# Side-chain replacements in a minibinder against Brochothrix YlqD

The target is the YlqD protein from Brochothrix, or possibly one domain of it: MNILQRIQVKRVLTTEALEHIQESFDLKKKQLQMEIEQLKFQQKKQLHLSKQPEDKITAYFVNEIEKREEQLAIIVYEGDQLNILPLGSEIIEREVEALVPIKVGDQWSSIQTNKEIVIKDDIIIEIRTR

The starting design is an 80-residue helical minibinder: SEEEEEREENQRILQSLKSIIRLQKAPGNAPVEGMKLIQKQMKRLKDPELREEVKKLLRKLKEIVPSTPETEEQFKELLQ

Predicted starting complex, target first:
Amino acid sequence: MNILQRIQVKRVLTTEALEHIQESFDLKKKQLQMEIEQLKFQQKKQLHLSKQPEDKITAYFVNEIEKREEQLAIIVYEGDQLNILPLGSEIIEREVEALVPIKVGDQWSSIQTNKEIVIKDDIIIEIRTR
Amino acid sequence: SEEEEEREENQRILQSLKSIIRLQKAPGNAPVEGMKLIQKQMKRLKDPELREEVKKLLRKLKEIVPSTPETEEQFKELLQ
Repeated sequence: MNILQRIQVKRVLTTEALEHIQESFDLKKKQLQMEIEQLKFQQKKQLHLSKQPEDKITAYFVNEIEKREEQLAIIVYEGDQLNILPLGSEIIEREVEALVPIKVGDQWSSIQTNKEIVIKDDIIIEIRTR
Repeated sequence: SEEEEEREENQRILQSLKSIIRLQKAPGNAPVEGMKLIQKQMKRLKDPELREEVKKLLRKLKEIVPSTPETEEQFKELLQ
């Protein structure tokens, strides 16, 4: 019988890994900035064309823009925290699932150990049991 | 639908909260800034079940973060 076990994948923060992660953050920031500009444009369009009260239109678009600005602040914070970490630090990248075979007689506590995969530059360098 | 969009937004907020909380555990973090972001995201999270899930994570984080008057007040506001 097999059960699912969730395993943390940690990445060693090399110079190359940091650069790739920061590029991903930069792309996400640019996407959010474009969405904010589009929302501002649509707000002006709605205020010009619509018969609805200005305060109702403004409240909707302000809320939508604030959501994106908060997401931007989170990405900026994440980028700043990555720059503070020493190179060689391990960061949690994702979680994966593994099928673990079990049978009558196995120790339950041995199955419940925390397992981790450590990746450095696309190579699995360690598989830990903690 | 508005209900489906709200559920997706709540899940996005939940994932953001988990990400920020995880970063608070790293050495050399910026705890005041991270706690401010958590507070703002908690205000947007309306689902009571998801709020309680996040509060469980915050209680565990509180055990790790050094106790100062500032951090005690921040946790008090978040856990109420």

The site lies mostly along one target helix. It runs from a polar, charged stretch (N63, E66, K67, E70, Q71) through a largely hydrophobic middle (A73, I74, Y77) to E78, Q81, I84 and L85. A target strand carrying I91 and I92 borders it. The binder faces this surface mainly with helices 1 and 2.

All the structures and binding outcomes here are computed predictions, and none has been measured in an experiment. Each step makes one or more replacements in the parent sequence, meaning the best design up to that point.

## Step 1: Q41F

Q41, in binder helix 2, hydrogen bonds to target E70 and rests against target I74. Relative to the parent sequence, Q41F is predicted to bind far worse.

The variant has no reliable placement on the target, so there are no new contacts to read. A phenyl ring cannot replace the amide's hydrogen bond and may be too bulky here. Q41 stays.

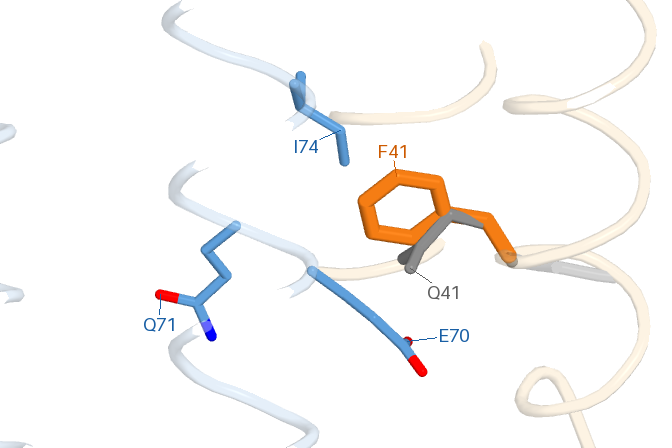
Q41F laid onto the parent's pose, with the old side chain gray, the new one orange, and target E70, Q71 and I74 blue. These views use one predicted model apiece and draw its polar contacts as dashes; some don't hold up in repeat predictions, and the text doesn't count them.

## Step 2: R22K/N29G/G34A

In the binder, R22 of helix 1 lies against target I92, loop residue N29 grazes target Q81, and G34 of helix 2 just reaches target Y77. Together, the replacements weaken predicted affinity.

K22 keeps the I92 contact and adds a hydrogen bond to its backbone, A34 settles against Y77, and G29 remains marginal. These gains don't explain the loss. Glycine might loosen the loop, but no single replacement can be blamed, and all are dropped.

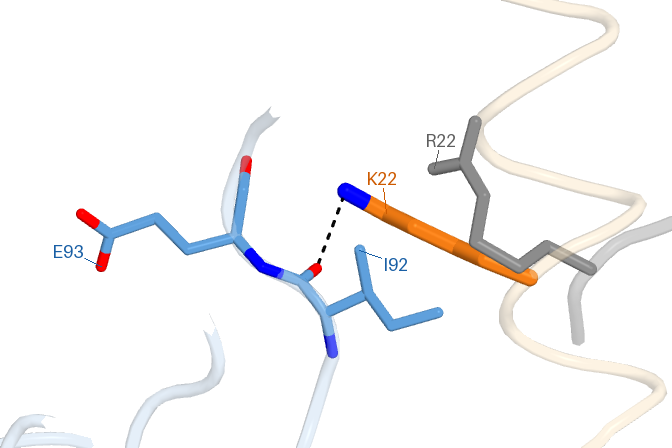
R22K beside target I92 and E93.

## Step 3: I20Y

I20, in binder helix 1, sits against target I74. With I20Y, modelled engagement with the target fades sharply.

No dependable bound arrangement emerges. The likely problem is that tyrosine's long ring and hydroxyl do not fit a space suited to a compact aliphatic side chain. I20 is retained.

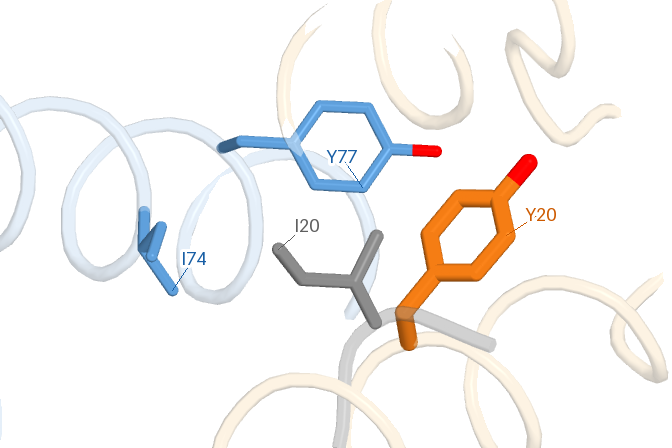
I20Y with target I74 and Y77.

## Step 4: A30M

Binder loop residue A30 hydrogen bonds through its backbone to target Q81. For binding to the target, A30M is predicted to be harmful.

M30 only brushes target Y77 and Q81, and the backbone bond is gone, as is the salt bridge from binder R44 to target E66. The longer side chain may displace the loop and shift the binder. Alanine stays.

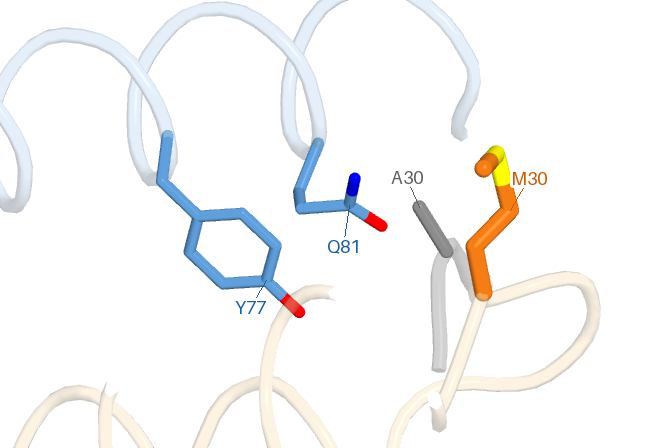
A30M near target Y77 and Q81.

## Step 5: L23R

L23, in binder helix 1, leans on target Y77 and E78. L23R yields a binder expected to grip the target about as firmly as the parent sequence does.

R23 trades that packing for a salt bridge with E78. The charge pair plausibly just repays the lost nonpolar contact, so the parent keeps L23.

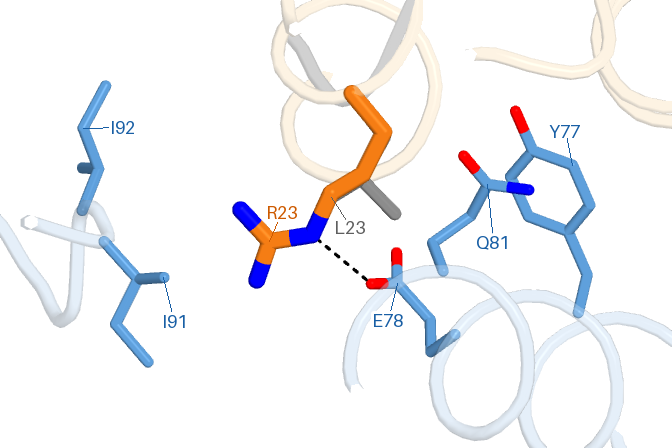
L23R among target Y77, E78, Q81, I91 and I92.

## Step 6: R12L

R12, in binder helix 1, makes only glancing contact with target Q71. Relative to the parent sequence, R12L is predicted to bind much worse.

The variant cannot be placed with confidence, which so light a contact does not explain. Arginine may matter through longer-range electrostatics or by keeping this part of the helix polar. It stays.

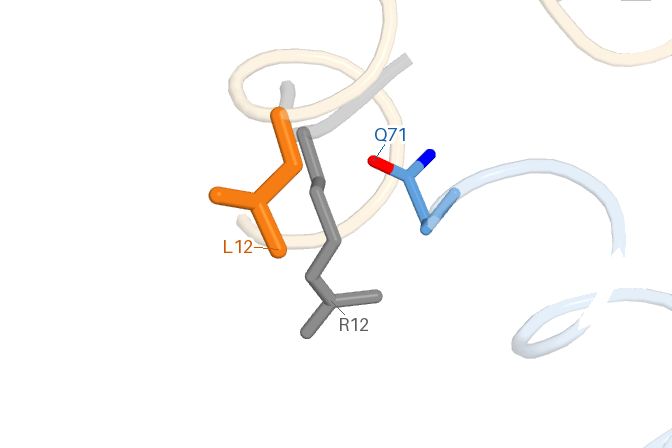
R12L next to target Q71.

## Step 7: P27L

P27, at the end of binder helix 1, scarcely reaches target L85. P27L greatly improves predicted affinity.

L27 nestles against target Q81, I84 and L85. Leucine probably covers a hydrophobic patch that proline is too short to use, and it restores a backbone NH that may steady the helix end. Farther away, binder E9 and R12 gain salt bridges to target K67 and E35, respectively. Binder R12 also approaches the like-charged target R68, and binder L23 loses target Y77, but these costs appear tolerable. P27L enters the parent sequence.

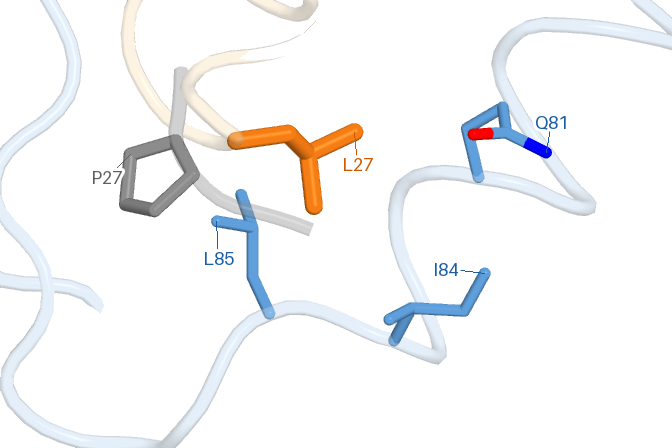
P27L with target Q81, I84 and L85.

## Step 8: Q80S

Q80, the binder's C-terminal residue, has no lasting contact with the target. The Q80S variant's predicted engagement remains about steady.

Serine makes no lasting contact either, as one might expect of a polar swap away from the interface. It is not carried forward.

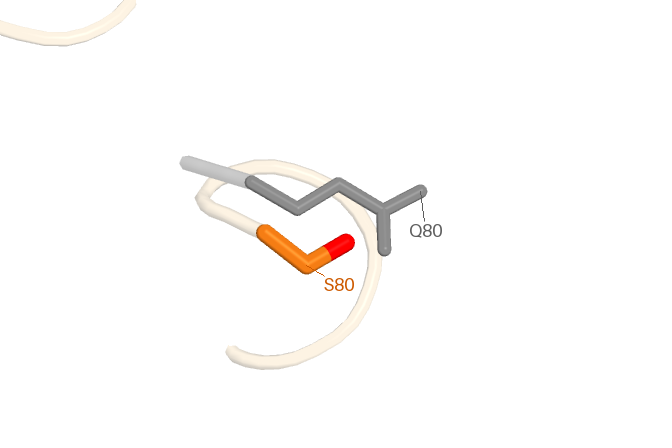
Q80S, with no target residue near enough to draw.

## Step 9: R22D/L27K/Q41I

In binder helix 1, R22 touches target I92, and L27 covers target Q81, I84 and L85. In helix 2, Q41 rests on target I74. For predicted binding, this combination is very harmful.

D22 and I41 keep their packing partners. K27 hydrogen bonds to Q81 and still touches L85, but gives up I84, and the salt bridges of binder E9 and R12 disappear. Putting a charge on the hydrophobic patch is a reasonable suspect, although the other replacements could contribute as much. None is kept.

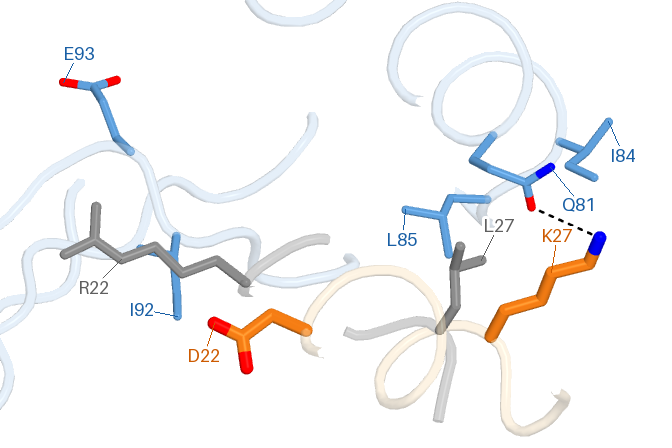
L27K and R22D with target Q81, I84, L85, I92 and E93.

## Step 10: S19P

S19, within binder helix 1, hydrogen bonds to target E78. S19P yields a binder predicted to grip far less firmly than the parent sequence.

No convincing complex is found. Proline removes both the hydroxyl and the backbone NH, so it probably sacrifices the E78 bond while distorting the helix that presents the neighbouring contacts. S19 remains.

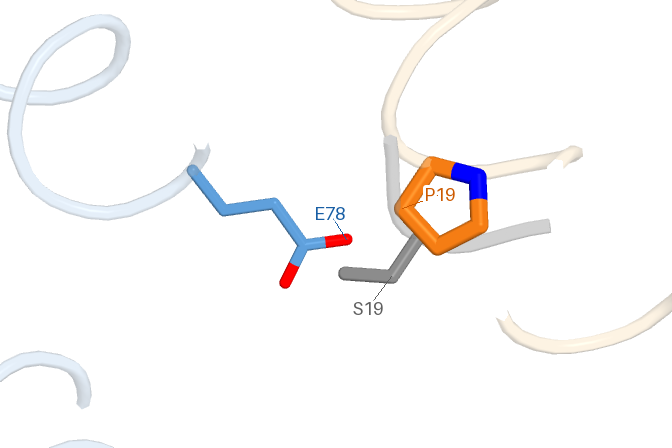
S19P beside target E78.

## Step 11: I20D

Binder I20 now contacts target I74, Y77 and E78, with a backbone hydrogen bond to E78 as well. Relative to the parent sequence, I20D is computed to bind far worse.

Its position on the target is uncertain. Aspartate would put a negative charge against nonpolar surface and next to E78. Taken with I20Y, this suggests that the position needs both hydrophobicity and modest size. Isoleucine stays.

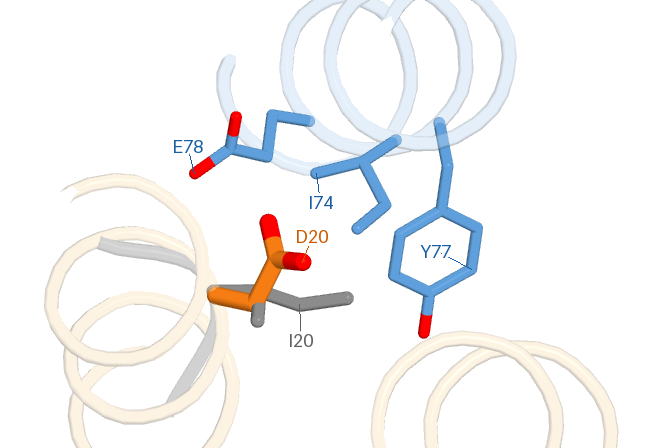
I20D laid onto the parent's pose, with target I74, Y77 and E78.

## Step 12: L37I

L37, in binder helix 2, fits against target A73, I74 and Y77. L37I strongly weakens predicted affinity.

I37 holds I74 and Y77 but misses A73. Binder R44 loses target N63 and K67, and binder E9 loses its salt bridge, while binder K40 gains one with target E70. Moving the side-chain branch closer to the backbone probably changes how the helix seats, so even an isomer can be a poor substitute. L37 is retained.

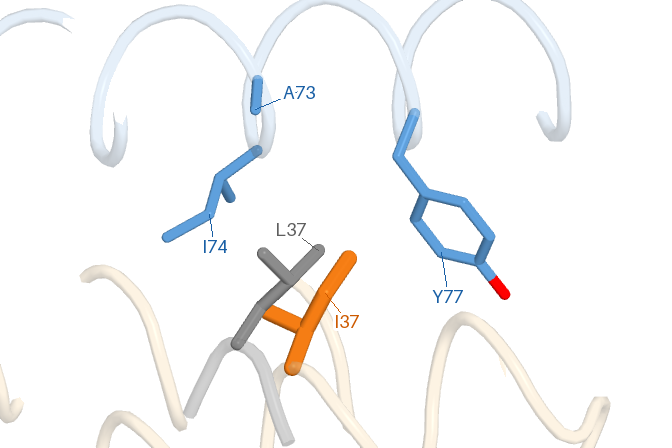
L37I against target A73, I74 and Y77.

## Step 13: E8R/R22Y/A26T

All three positions are in binder helix 1. E8 has no persistent target contact, R22 lies on target I92, and A26 touches target L85. This variant's modelled engagement with the target intensifies.

T26 keeps L85, adds target I91 and hydrogen bonds to the backbone of I92. Y22 still lies on I92, and R8 finds no steady partner. Binder L23 loses a contact with target L82. Threonine, with both a methyl and a hydroxyl, seems well suited to a strand edge, but its contribution is not isolated. All three replacements join the parent sequence.

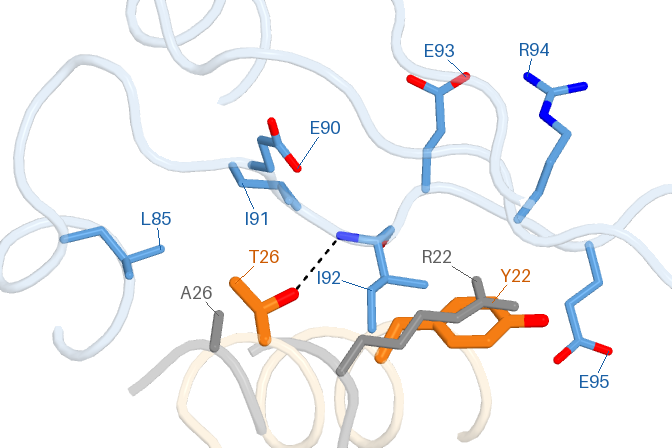
A26T and R22Y with target L85 and E90 through E95.

## Step 14: E33K

E33, in binder helix 2, lies along target Y77. For predicted binding, E33K is essentially inconsequential.

K33 lies along the same ring, suggesting that this contact uses the side chain's methylene groups more than its charge. Contacts from binder I20 to target E78 and binder K40 to target E70 lapse without evident cost. The parent keeps E33.

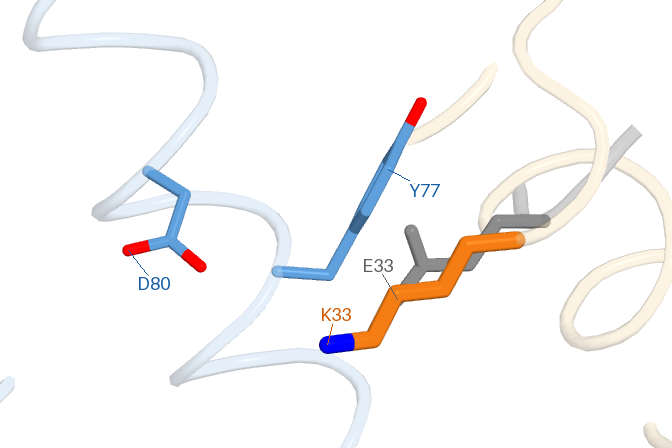
E33K near target Y77 and D80.

## Step 15: P31Y

P31, in the loop between binder helices 1 and 2, only skims target Y77. P31Y yields a binder expected to hold the target much less firmly.

Y31 does little more than brush target Y77 and Q81, yet distant contacts change. Binder E9 and R12 lose their salt bridges, binder Y22 meets target K10, and binder K18 pairs with target E95 while nearing the like-charged target R6. Proline may hold the loop in a shape that positions the helices. It stays.

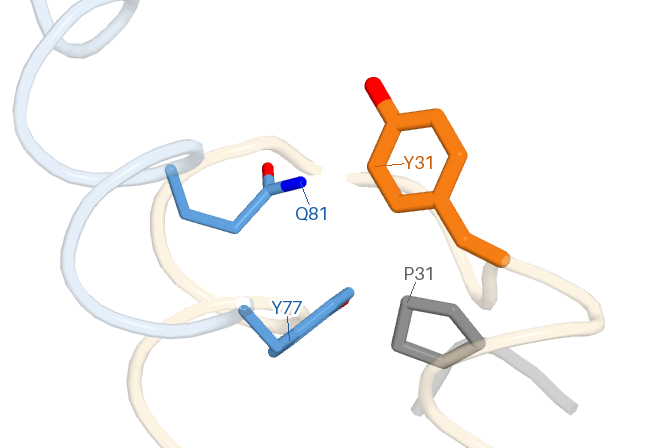
P31Y with target Y77 and Q81.

## Step 16: R44W

R44, in binder helix 2, hydrogen bonds to target N63, forms salt bridges with target E66 and E70, and lies against target K67 and E70. Relative to the parent sequence, R44W is predicted to bind better.

W44 spreads over N63, E66 and K67 and hydrogen bonds to E70. Binder Q41 also gains hydrogen bonds to the K67 backbone and to target Q71, which it now packs against. The indole probably covers the aliphatic parts of these polar side chains while its NH supplies a donor, outweighing the loss of exposed salt bridges. R44W is carried forward.

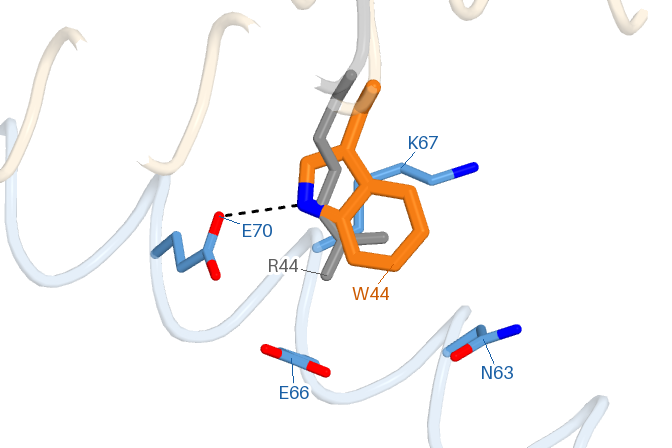
R44W with target N63, E66, K67 and E70.

## Step 17: L27W

Binder L27 sits on target Q81, I84 and L85. L27W leaves predicted affinity about where it is.

W27 covers I84 and L85 but loses Q81. Binder Q24 also loses its hydrogen bond to target Y77, and binder T26 slips off L85. The patch seems to accept a larger hydrophobic group, with any benefit offset by disturbed neighbours. L27 stays.

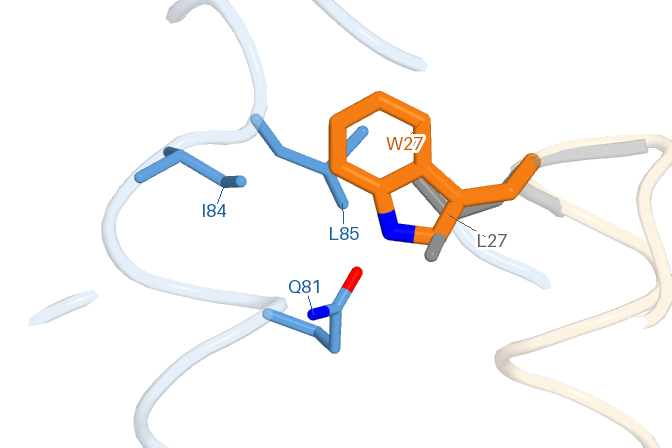
L27W beside target Q81, I84 and L85.

## The resulting design and what the target wants

The best design is the one from step 16, carrying E8R/R22Y/A26T/P27L/R44W. It is predicted to bind far better than the starting design, and its interface is modelled with confidence.

Its sequence is: SEEEEERRENQRILQSLKSIIYLQKTLGNAPVEGMKLIQKQMKWLKDPELREEVKKLLRKLKEIVPSTPETEEQFKELLQ

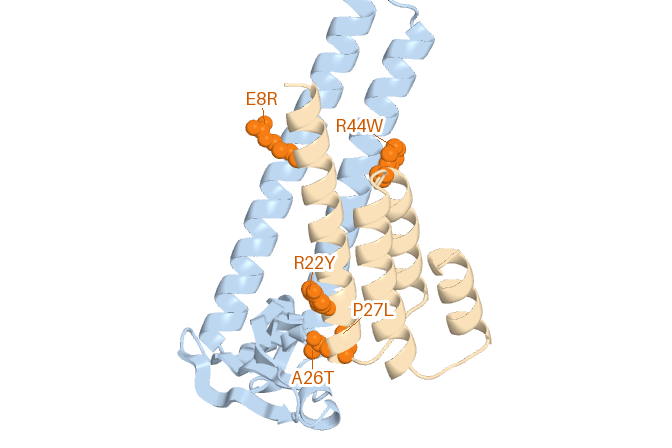
The whole final complex, with the target pale blue, the binder pale orange, and side chains that differ from the start as orange spheres.

The predictions favor a closely fitted aliphatic centre, with binder I20 and L37 over target I74 and Y77. They also favor a sizeable hydrophobic residue at binder position 27 to cover target I84 and L85, where leucine is enough. At the polar end of the site, tryptophan at binder position 44 does better than arginine, apparently by combining broad packing with a hydrogen bond.

Around these, the favored design keeps polar partners: binder S19 for target E78, binder Q41 for target E70 and Q71, and binder E9 and R12 for target K67 and E35. Binder Y22 and T26 line the target strand around I92, though they are supported only as a set with R8. There is more latitude at binder positions 23, 33 and 80, which accept arginine, lysine and serine, respectively.

On the binder, the predictions argue against tyrosine or aspartate at 20, isoleucine at 37, phenylalanine at 41 and proline at 19. They also favor leaving R12 and the loop residues A30 and P31 alone, since a residue with little direct contact can still be costly to replace.